The target was 6-carboxy-5,6,7,8-tetrahydropterin synthase from Bacteria candidate phyla.

Target sequence: MNLQASYTFDAAHRIRGHAGKCAYLHGHTYHLELTVTAEALDGLGMVMDFDDLREVVRKAVLDRWDHATLLAADDPLAPAIVAVQGDAPDRVVRLEGNPTAELLTREAWNAIERALPAHVDLERVAVRETPMCGASLTRTPA

Starting minibinder, 82 residues: GLELEAWYYVDDDGDSDEVRAALELLLNMRVTPGPDADAIFDEMLRRAPYFDEAEAIERMIEGARAAVRDGLPVRVRVERRR

Predicted starting complex, target first:
Amino acid sequence: MNLQASYTFDAAHRIRGHAGKCAYLHGHTYHLELTVTAEALDGLGMVMDFDDLREVVRKAVLDRWDHATLLAADDPLAPAIVAVQGDAPDRVVRLEGNPTAELLTREAWNAIERALPAHVDLERVAVRETPMCGASLTRTPA
Amino acid sequence: GLELEAWYYVDDDGDSDEVRAALELLLNMRVTPGPDADAIFDEMLRRAPYFDEAEAIERMIEGARAAVRDGLPVRVRVERRR
Repeated sequence: MNLQASYTFDAAHRIRGHAGKCAYLHGHTYHLELTVTAEALDGLGMVMDFDDLREVVRKAVLDRWDHATLLAADDPLAPAIVAVQGDAPDRVVRLEGNPTAELLTREAWNAIERALPAHVDLERVAVRETPMCGASLTRTPA
Repeated sequence: GLELEAWYYVDDDGDSDEVRAALELLLNMRVTPGPDADAIFDEMLRRAPYFDEAEAIERMIEGARAAVRDGLPVRVRVERRR
């Protein structure tokens, strides 16, 4: 039995080293999709409560990335933004590499997996930058 | 084990539909970590200019390469929307 949920967050980013428009700061409404499973349902017949799942995802991912600017950790734009804005350094998120759909999916997987209850297994996470593109990470059989 | 998939849907309203359809099939490959991975991504990059969306597809291919260099098997998938 599995449970599927979808969420959105609005964030800005750029991809350094790219020749095209992605090298300039720009934004997306990202879609975060996930699938969780459990071997046994709980006493109410659920994998887990949808509100509890939303709270896990909110704390693990959405609070950090929603209305944030996502940049590679060494991007010189990060300190420039902080110097000008001055009020919320956590609204600039520094990542270990270019903030691509692939990296965001991997980061979201790690954060959500650590936060899920022990009886709930993470099966799939996907991050979509636009309706046309994204990345997913899926558990494969051993 | 974990597998990453990166995908891009190309528009169905472009010219040269037959050429794009054939190339979409060629850009649907699974790449595992190893000494041959960079050559496979280089071959994919040579095909990206066949699409109007070349810049976005190139970006996706480089993200997939980075994931493979980090030890994840990756599938790259370019499909026609519809």

All structures and changes in binding described here were predicted by computation, and none was measured.

## Mutant 1: L4→S

Taken on its own, L4→S was predicted to disfavor binding. In the starting design, which served as the first parent, L4 sat on the binder's first strand and rested against target E102 and L137. With serine there, the binder could not be placed reliably on the target, so there were no new contacts to compare. Serine is small and polar, and it probably removed nonpolar surface that helped seat the strand. The parent was kept.

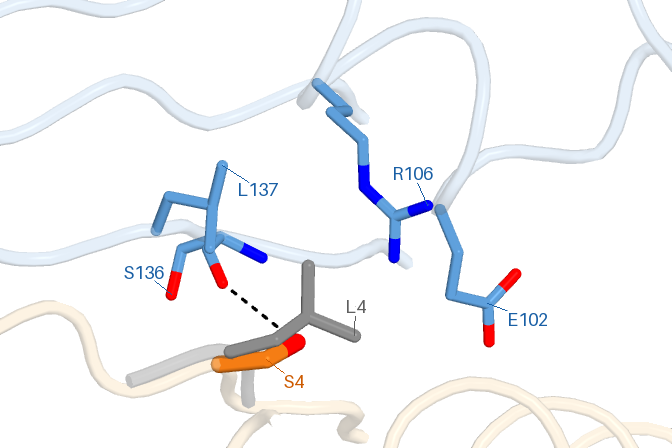
Binder L4→S, with the old side chain in gray, the new one in orange, and target E102, R106, S136 and L137 in blue. Each close-up shows one of several predicted models, with close polar atoms joined by dashes; the text follows the consensus of the predictions, so the two can differ.

## Mutant 2: L72→V

Relative to the parent, L72→V gave about the same predicted binding. From a binder loop, L72 leaned on target R106 and L137, whereas valine, one carbon shorter, only grazed them. Loosening this contact cost little, which suggested that it contributed little to the interface. Leucine stayed.

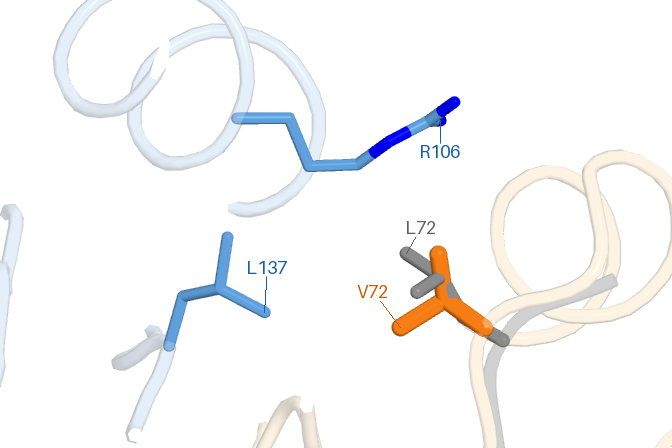
Binder L72→V beside target R106 and L137.

## Mutant 3: E5→S

The E5→S mutant brought neither gain nor loss in modelled binding and was set aside. On the binder's first strand, E5 made a main-chain hydrogen bond with the backbone of target S136, and serine made the same bond. Strands pair through their backbone amides and carbonyls, so a side chain can often change freely as long as the strand holds its shape.

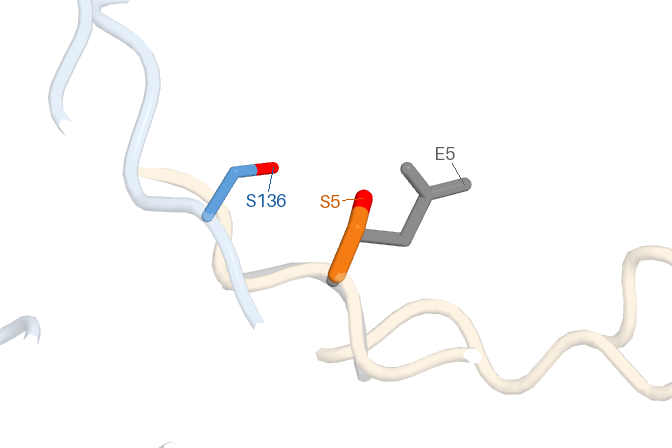
Binder E5→S with target S136.

## Mutant 4: E3→Q

As I read the prediction, E3→Q was a non-event for binding. Glutamate and glutamine at this first-strand position both paired with target T138 through the backbone. Glutamine has nearly the shape of glutamate but no charge, so the negative charge seemed to matter little here. The parent remained unchanged.

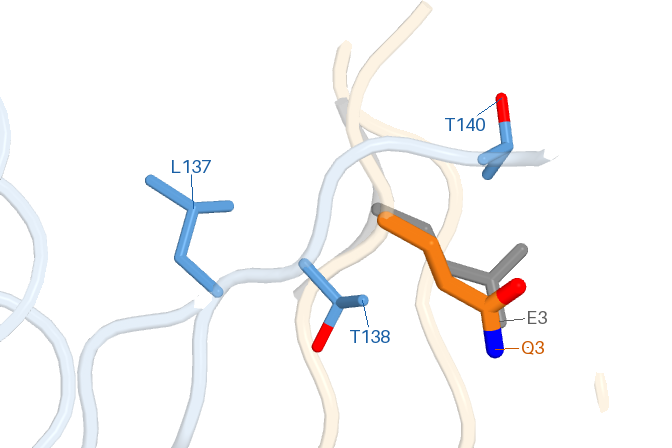
Binder E3→Q near target L137, T138 and T140.

## Mutant 5: W7→I

The computed verdict on W7→I was that it harmed binding. W7, on the binder's first strand, lay across target R128 and the stretch from C133 to S136, while its backbone bonded to that of target G134. Isoleucine preserved the hydrogen bond but lost the packing. A compact, branched side chain apparently could not replace the broad, flat indole ring against this strand surface, and tryptophan was retained.

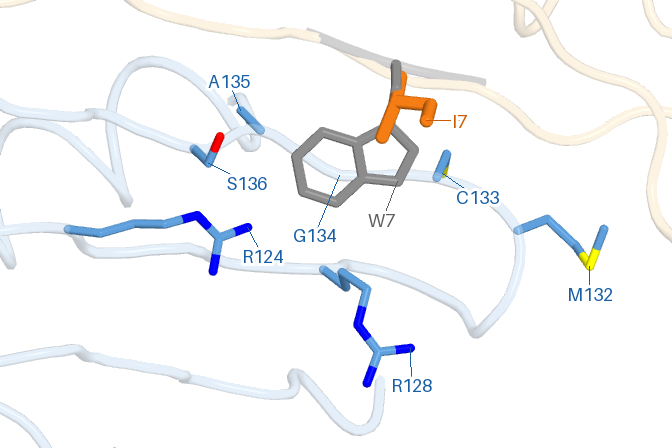
Binder W7→I among target R124, R128 and M132 through S136.

## Mutant 6: A67→L

By itself, A67→L appeared to favor binding in the model. A67, on the binder's third helix, only just reached target R106, but leucine settled against both R106 and E102 on a target helix. Although those residues end in charges, their methylene groups offer a nonpolar surface that suits leucine.

Elsewhere, the backbone of binder A64 gained a hydrogen bond to target E102, and binder L4 lost its contact with target L137. Filling the space between the helices probably outweighed that loss. This mutant became the parent.

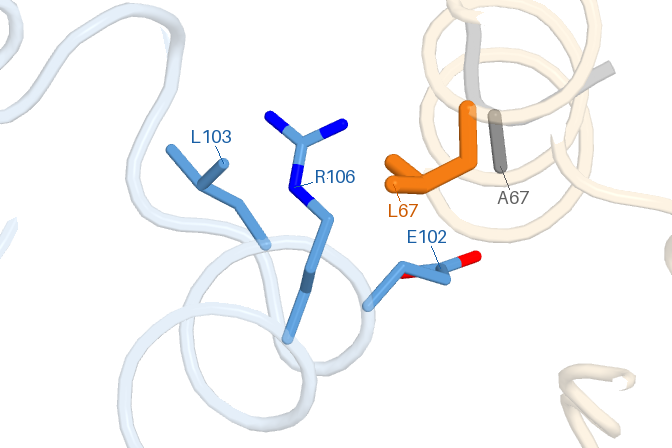
Binder A67→L with target E102, L103 and R106.

## Mutant 7: M29→R

Compared with the parent, M29→R made a better predicted binder. Position 29 lay on the binder's second strand, where neither methionine nor arginine kept up any contact with the target, so the contacts did not explain the gain. An effect on the binder's own fold or overall charge was possible but unproven. The mutation was carried forward, making the parent A67→L + M29→R.

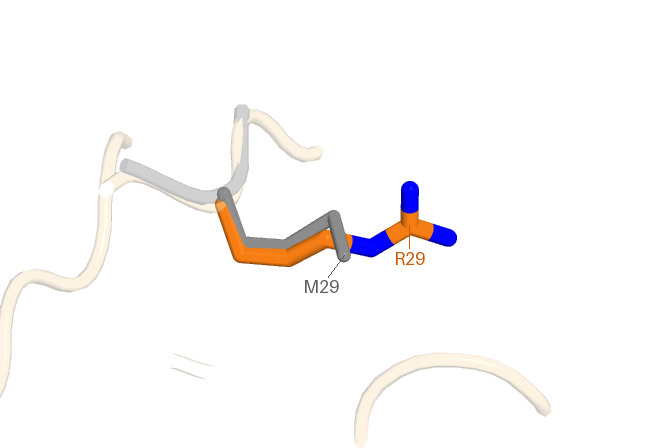
Binder M29→R, with no target residue close enough to be drawn.

## Mutant 8: L4→Y

The L4→Y mutant was one to drop, with far worse predicted binding. In this parent, first-strand L4 still rested on target E102, but with tyrosine no dependable arrangement of the complex emerged. The large ring and its hydroxyl may have been hard to accommodate. Together with the serine result, this suggested a site suited to a medium-sized nonpolar side chain.

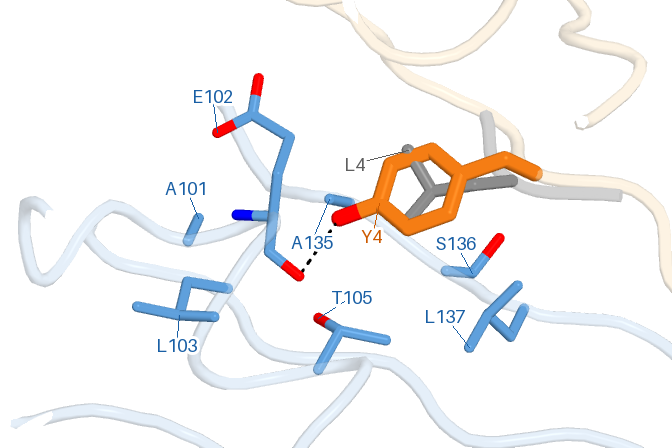
Binder L4→Y amid target A101 through L103, T105 and A135 through L137.

## Mutant 9: E3→L

To my eye, E3→L made no real difference to computed binding. Leucine maintained the first strand's backbone pairing with target T138, just as glutamate had. The position had now accepted charged, neutral polar and nonpolar side chains, consistent with a contact made through the main chain. The mutation was not adopted.

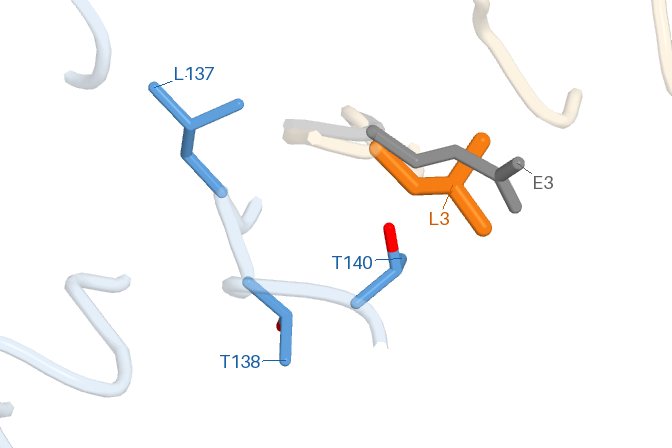
Binder E3→L alongside target L137, T138 and T140.

## Mutant 10: W7→I

Assessed in the A67→L + M29→R parent, W7→I was predicted to be severely detrimental. Here the binder's tryptophan lay against target R128, M132, C133 and G134, and it made a further hydrogen bond to the G134 backbone besides the strand pairing. Isoleucine kept only the pairing.

The penalty was larger than in the starting design, perhaps because there was now that further bond to lose: an indole has an NH group to donate, while isoleucine's side chain has none. W7 was again retained.

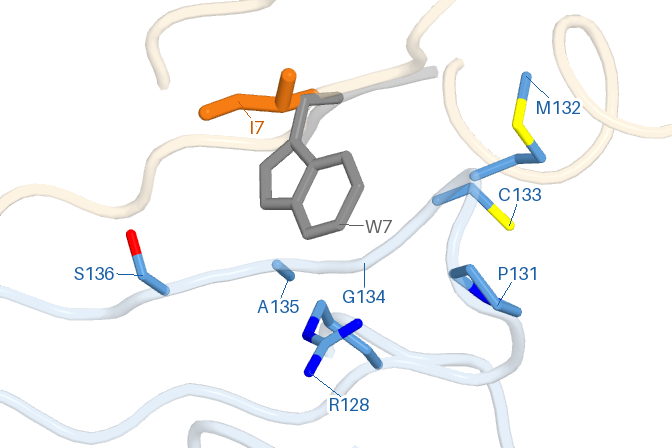
Binder W7→I with target R128 and P131 through S136.

## Mutant 11: E3→D

As a single change, E3→D strongly disfavored modelled binding and was rejected. Aspartate still paired with the backbone of target T138. Farther away, binder L4 regained contact with target L137, while binder L67 came off target R106.

Charge was an unlikely cause, since aspartate shares it with glutamate and both uncharged replacements had been tolerated. Aspartate, however, suits a β-strand less well than glutamate, glutamine or leucine. It may have strained the first strand and shifted how the binder sat.

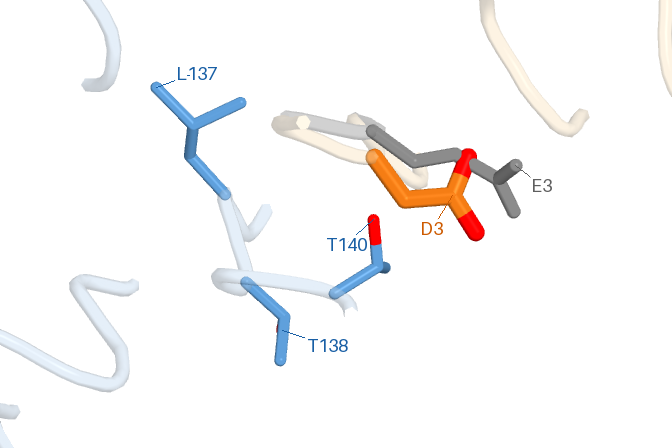
Binder E3→D next to target L137, T138 and T140.

## Mutant 12: L27→R

Against the parent, L27→R improved predicted binding. The residue belonged to the binder's first helix and had no persistent contact with the target before or after, which left the gain unexplained by the interface. Like M29→R, it replaced a nonpolar side chain with a positive one on an acidic binder, which might have helped the fold or the charge balance. The parent became A67→L + M29→R + L27→R.

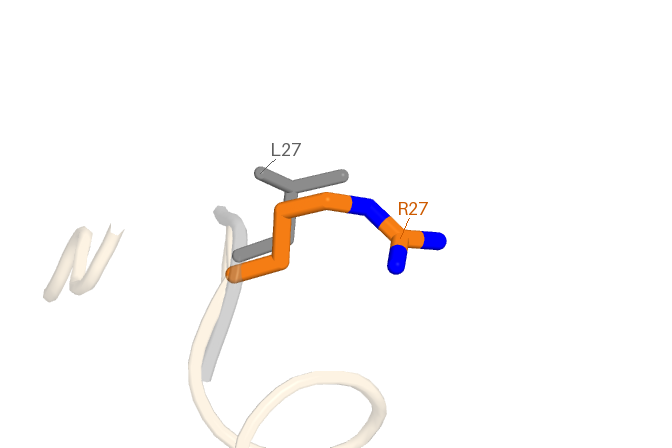
Binder L27→R, with no target residue near enough to appear.

## Mutant 13: A6→G

The A6→G mutant was discarded, as its computed binding was far worse. On the binder's first strand, A6 nestled against target E102. Glycine only brushed target E102, G134 and A135, and the hydrogen bond from binder A64 to target E102 disappeared. Removing the methyl group probably did harm in two ways, by leaving a gap in the packing and by making the paired strand more flexible.

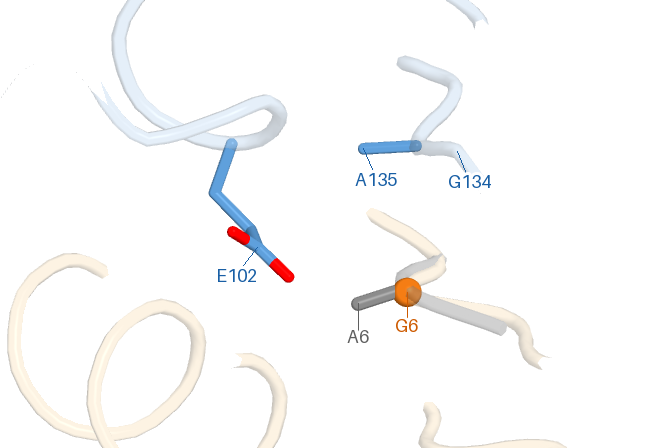
Binder A6→G with target E102, G134 and A135.

## Mutant 14: V68→A

I took V68→A to be neutral for predicted binding. Although it followed L67 on the binder's third helix, neither valine nor alanine engaged the target consistently. Successive helix residues point about 100 degrees apart, so neighbors can play very different roles. Binder R59 picked up a contact with target H18 to no evident benefit, and valine stayed.

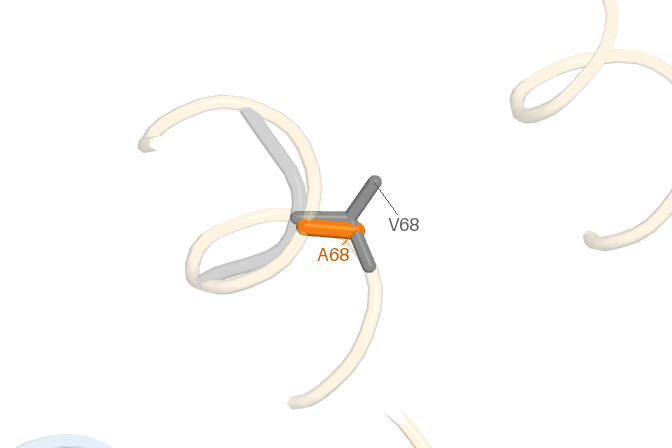
Binder V68→A, with no target residue within drawing range.

## Mutant 15: Y8→M

For Y8→M, the modelled verdict was weaker binding. Both tyrosine and methionine at this first-strand position touched target C133, but the surrounding contacts shifted. Binder W7 gained target M132 and lost target S136, binder E55 came against target G20, and binder A64 lost its hydrogen bond to target E102. The rigid aromatic ring may have braced the interface in a way that flexible methionine could not. Tyrosine was kept.

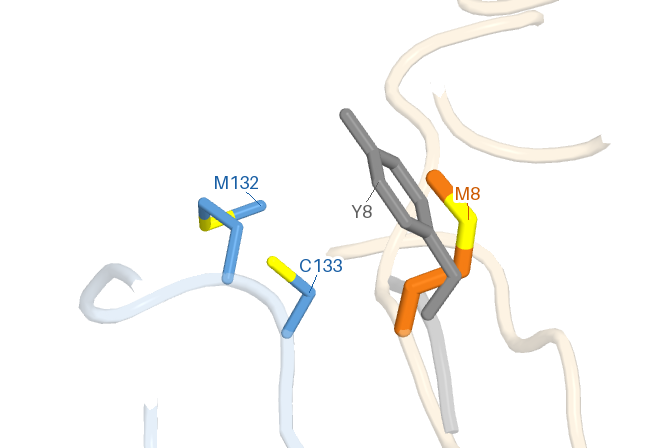
Binder Y8→M beside target M132 and C133.

## Mutant 16: A64→G

Considered alone, A64→G was expected to weaken binding. The backbone at this position in the binder's third helix hydrogen-bonded to target E102 with either residue, so the contacts gave no reason for the decline. Alanine favors helices and glycine tends to loosen them, so the helix carrying binder L67 may have become less stable. The mutation was left out.

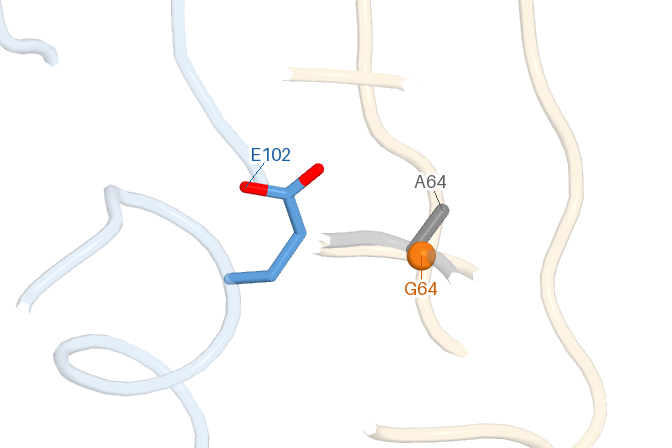
Binder A64→G with target E102.

## Mutant 17: R59→Q

Relative to the parent, R59→Q gave a roughly equivalent predicted binder. R59, on the binder's third helix, lay against target I15 and C22 and formed a salt bridge with target E129. Glutamine kept the packing and gave up the salt bridge. The charge pair apparently added little, as often happens when water competes for both partners. The parent kept its arginine.

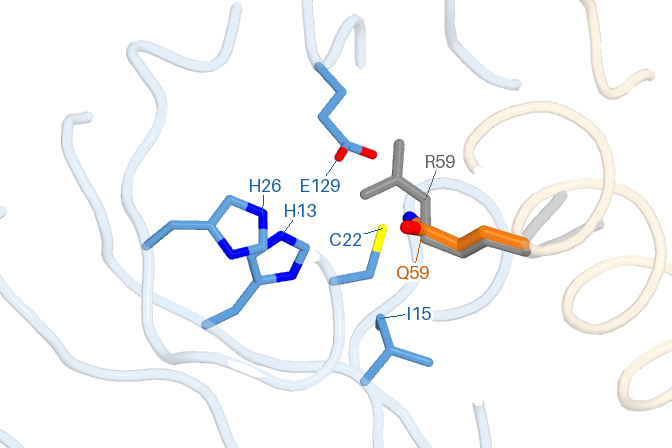
Binder R59→Q among target H13, I15, C22, H26 and E129.

## The final design and what the target wanted

The best design overall was A67→L + M29→R + L27→R. Its predicted binding was far better than that of the starting design, and its interface was modelled with confidence.

Final sequence: GLELEAWYYVDDDGDSDEVRAALELLRNRRVTPGPDADAIFDEMLRRAPYFDEAEAIERMIEGARALVRDGLPVRVRVERRR

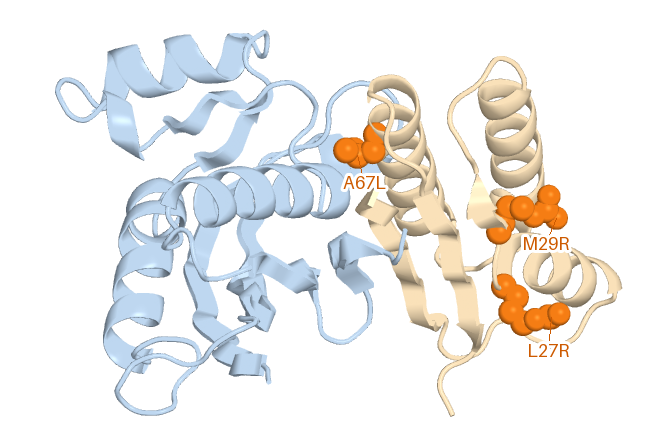
The whole final complex, with the target in pale blue, the binder in pale orange, and the side chains that differ from the start as orange spheres.

The predictions favored a binder whose first strand ran along the target's backbone, pairing binder G1, E3, E5, W7 and Y9 with target T140, T138, S136, G134 and M132, respectively. On that strand, they preferred a medium-sized nonpolar leucine at position 4 and an alanine methyl at 6, both against target E102. They also preferred a broad tryptophan ring at 7, over target R128 and C133 through S136, and an aromatic tyrosine at 8, beside target C133. Binder L2 met target W109, L137 and R139, and binder Y9 and R81 met target M132, but these positions were never varied.

The binder's third helix supplied the other main surface. It did best with leucine at 67, reaching target E102 and R106, and with helix-forming alanine at 64. The salt bridge from binder D70 to target R106 went untested. Away from the interface, arginine was favored at binder positions 27 and 29, for reasons the contacts did not reveal. There was latitude for glutamine or leucine at binder position 3, serine at 5, glutamine at 59, alanine at 68 and valine at 72.

The binder changes to avoid were serine or tyrosine at 4, isoleucine at 7, methionine at 8, aspartate at 3, and glycine at 6 or 64. Overall, the predictions favored well-fitted packing around target E102 and along the target's strand, held in place by residues suited to the binder's own strand and helix.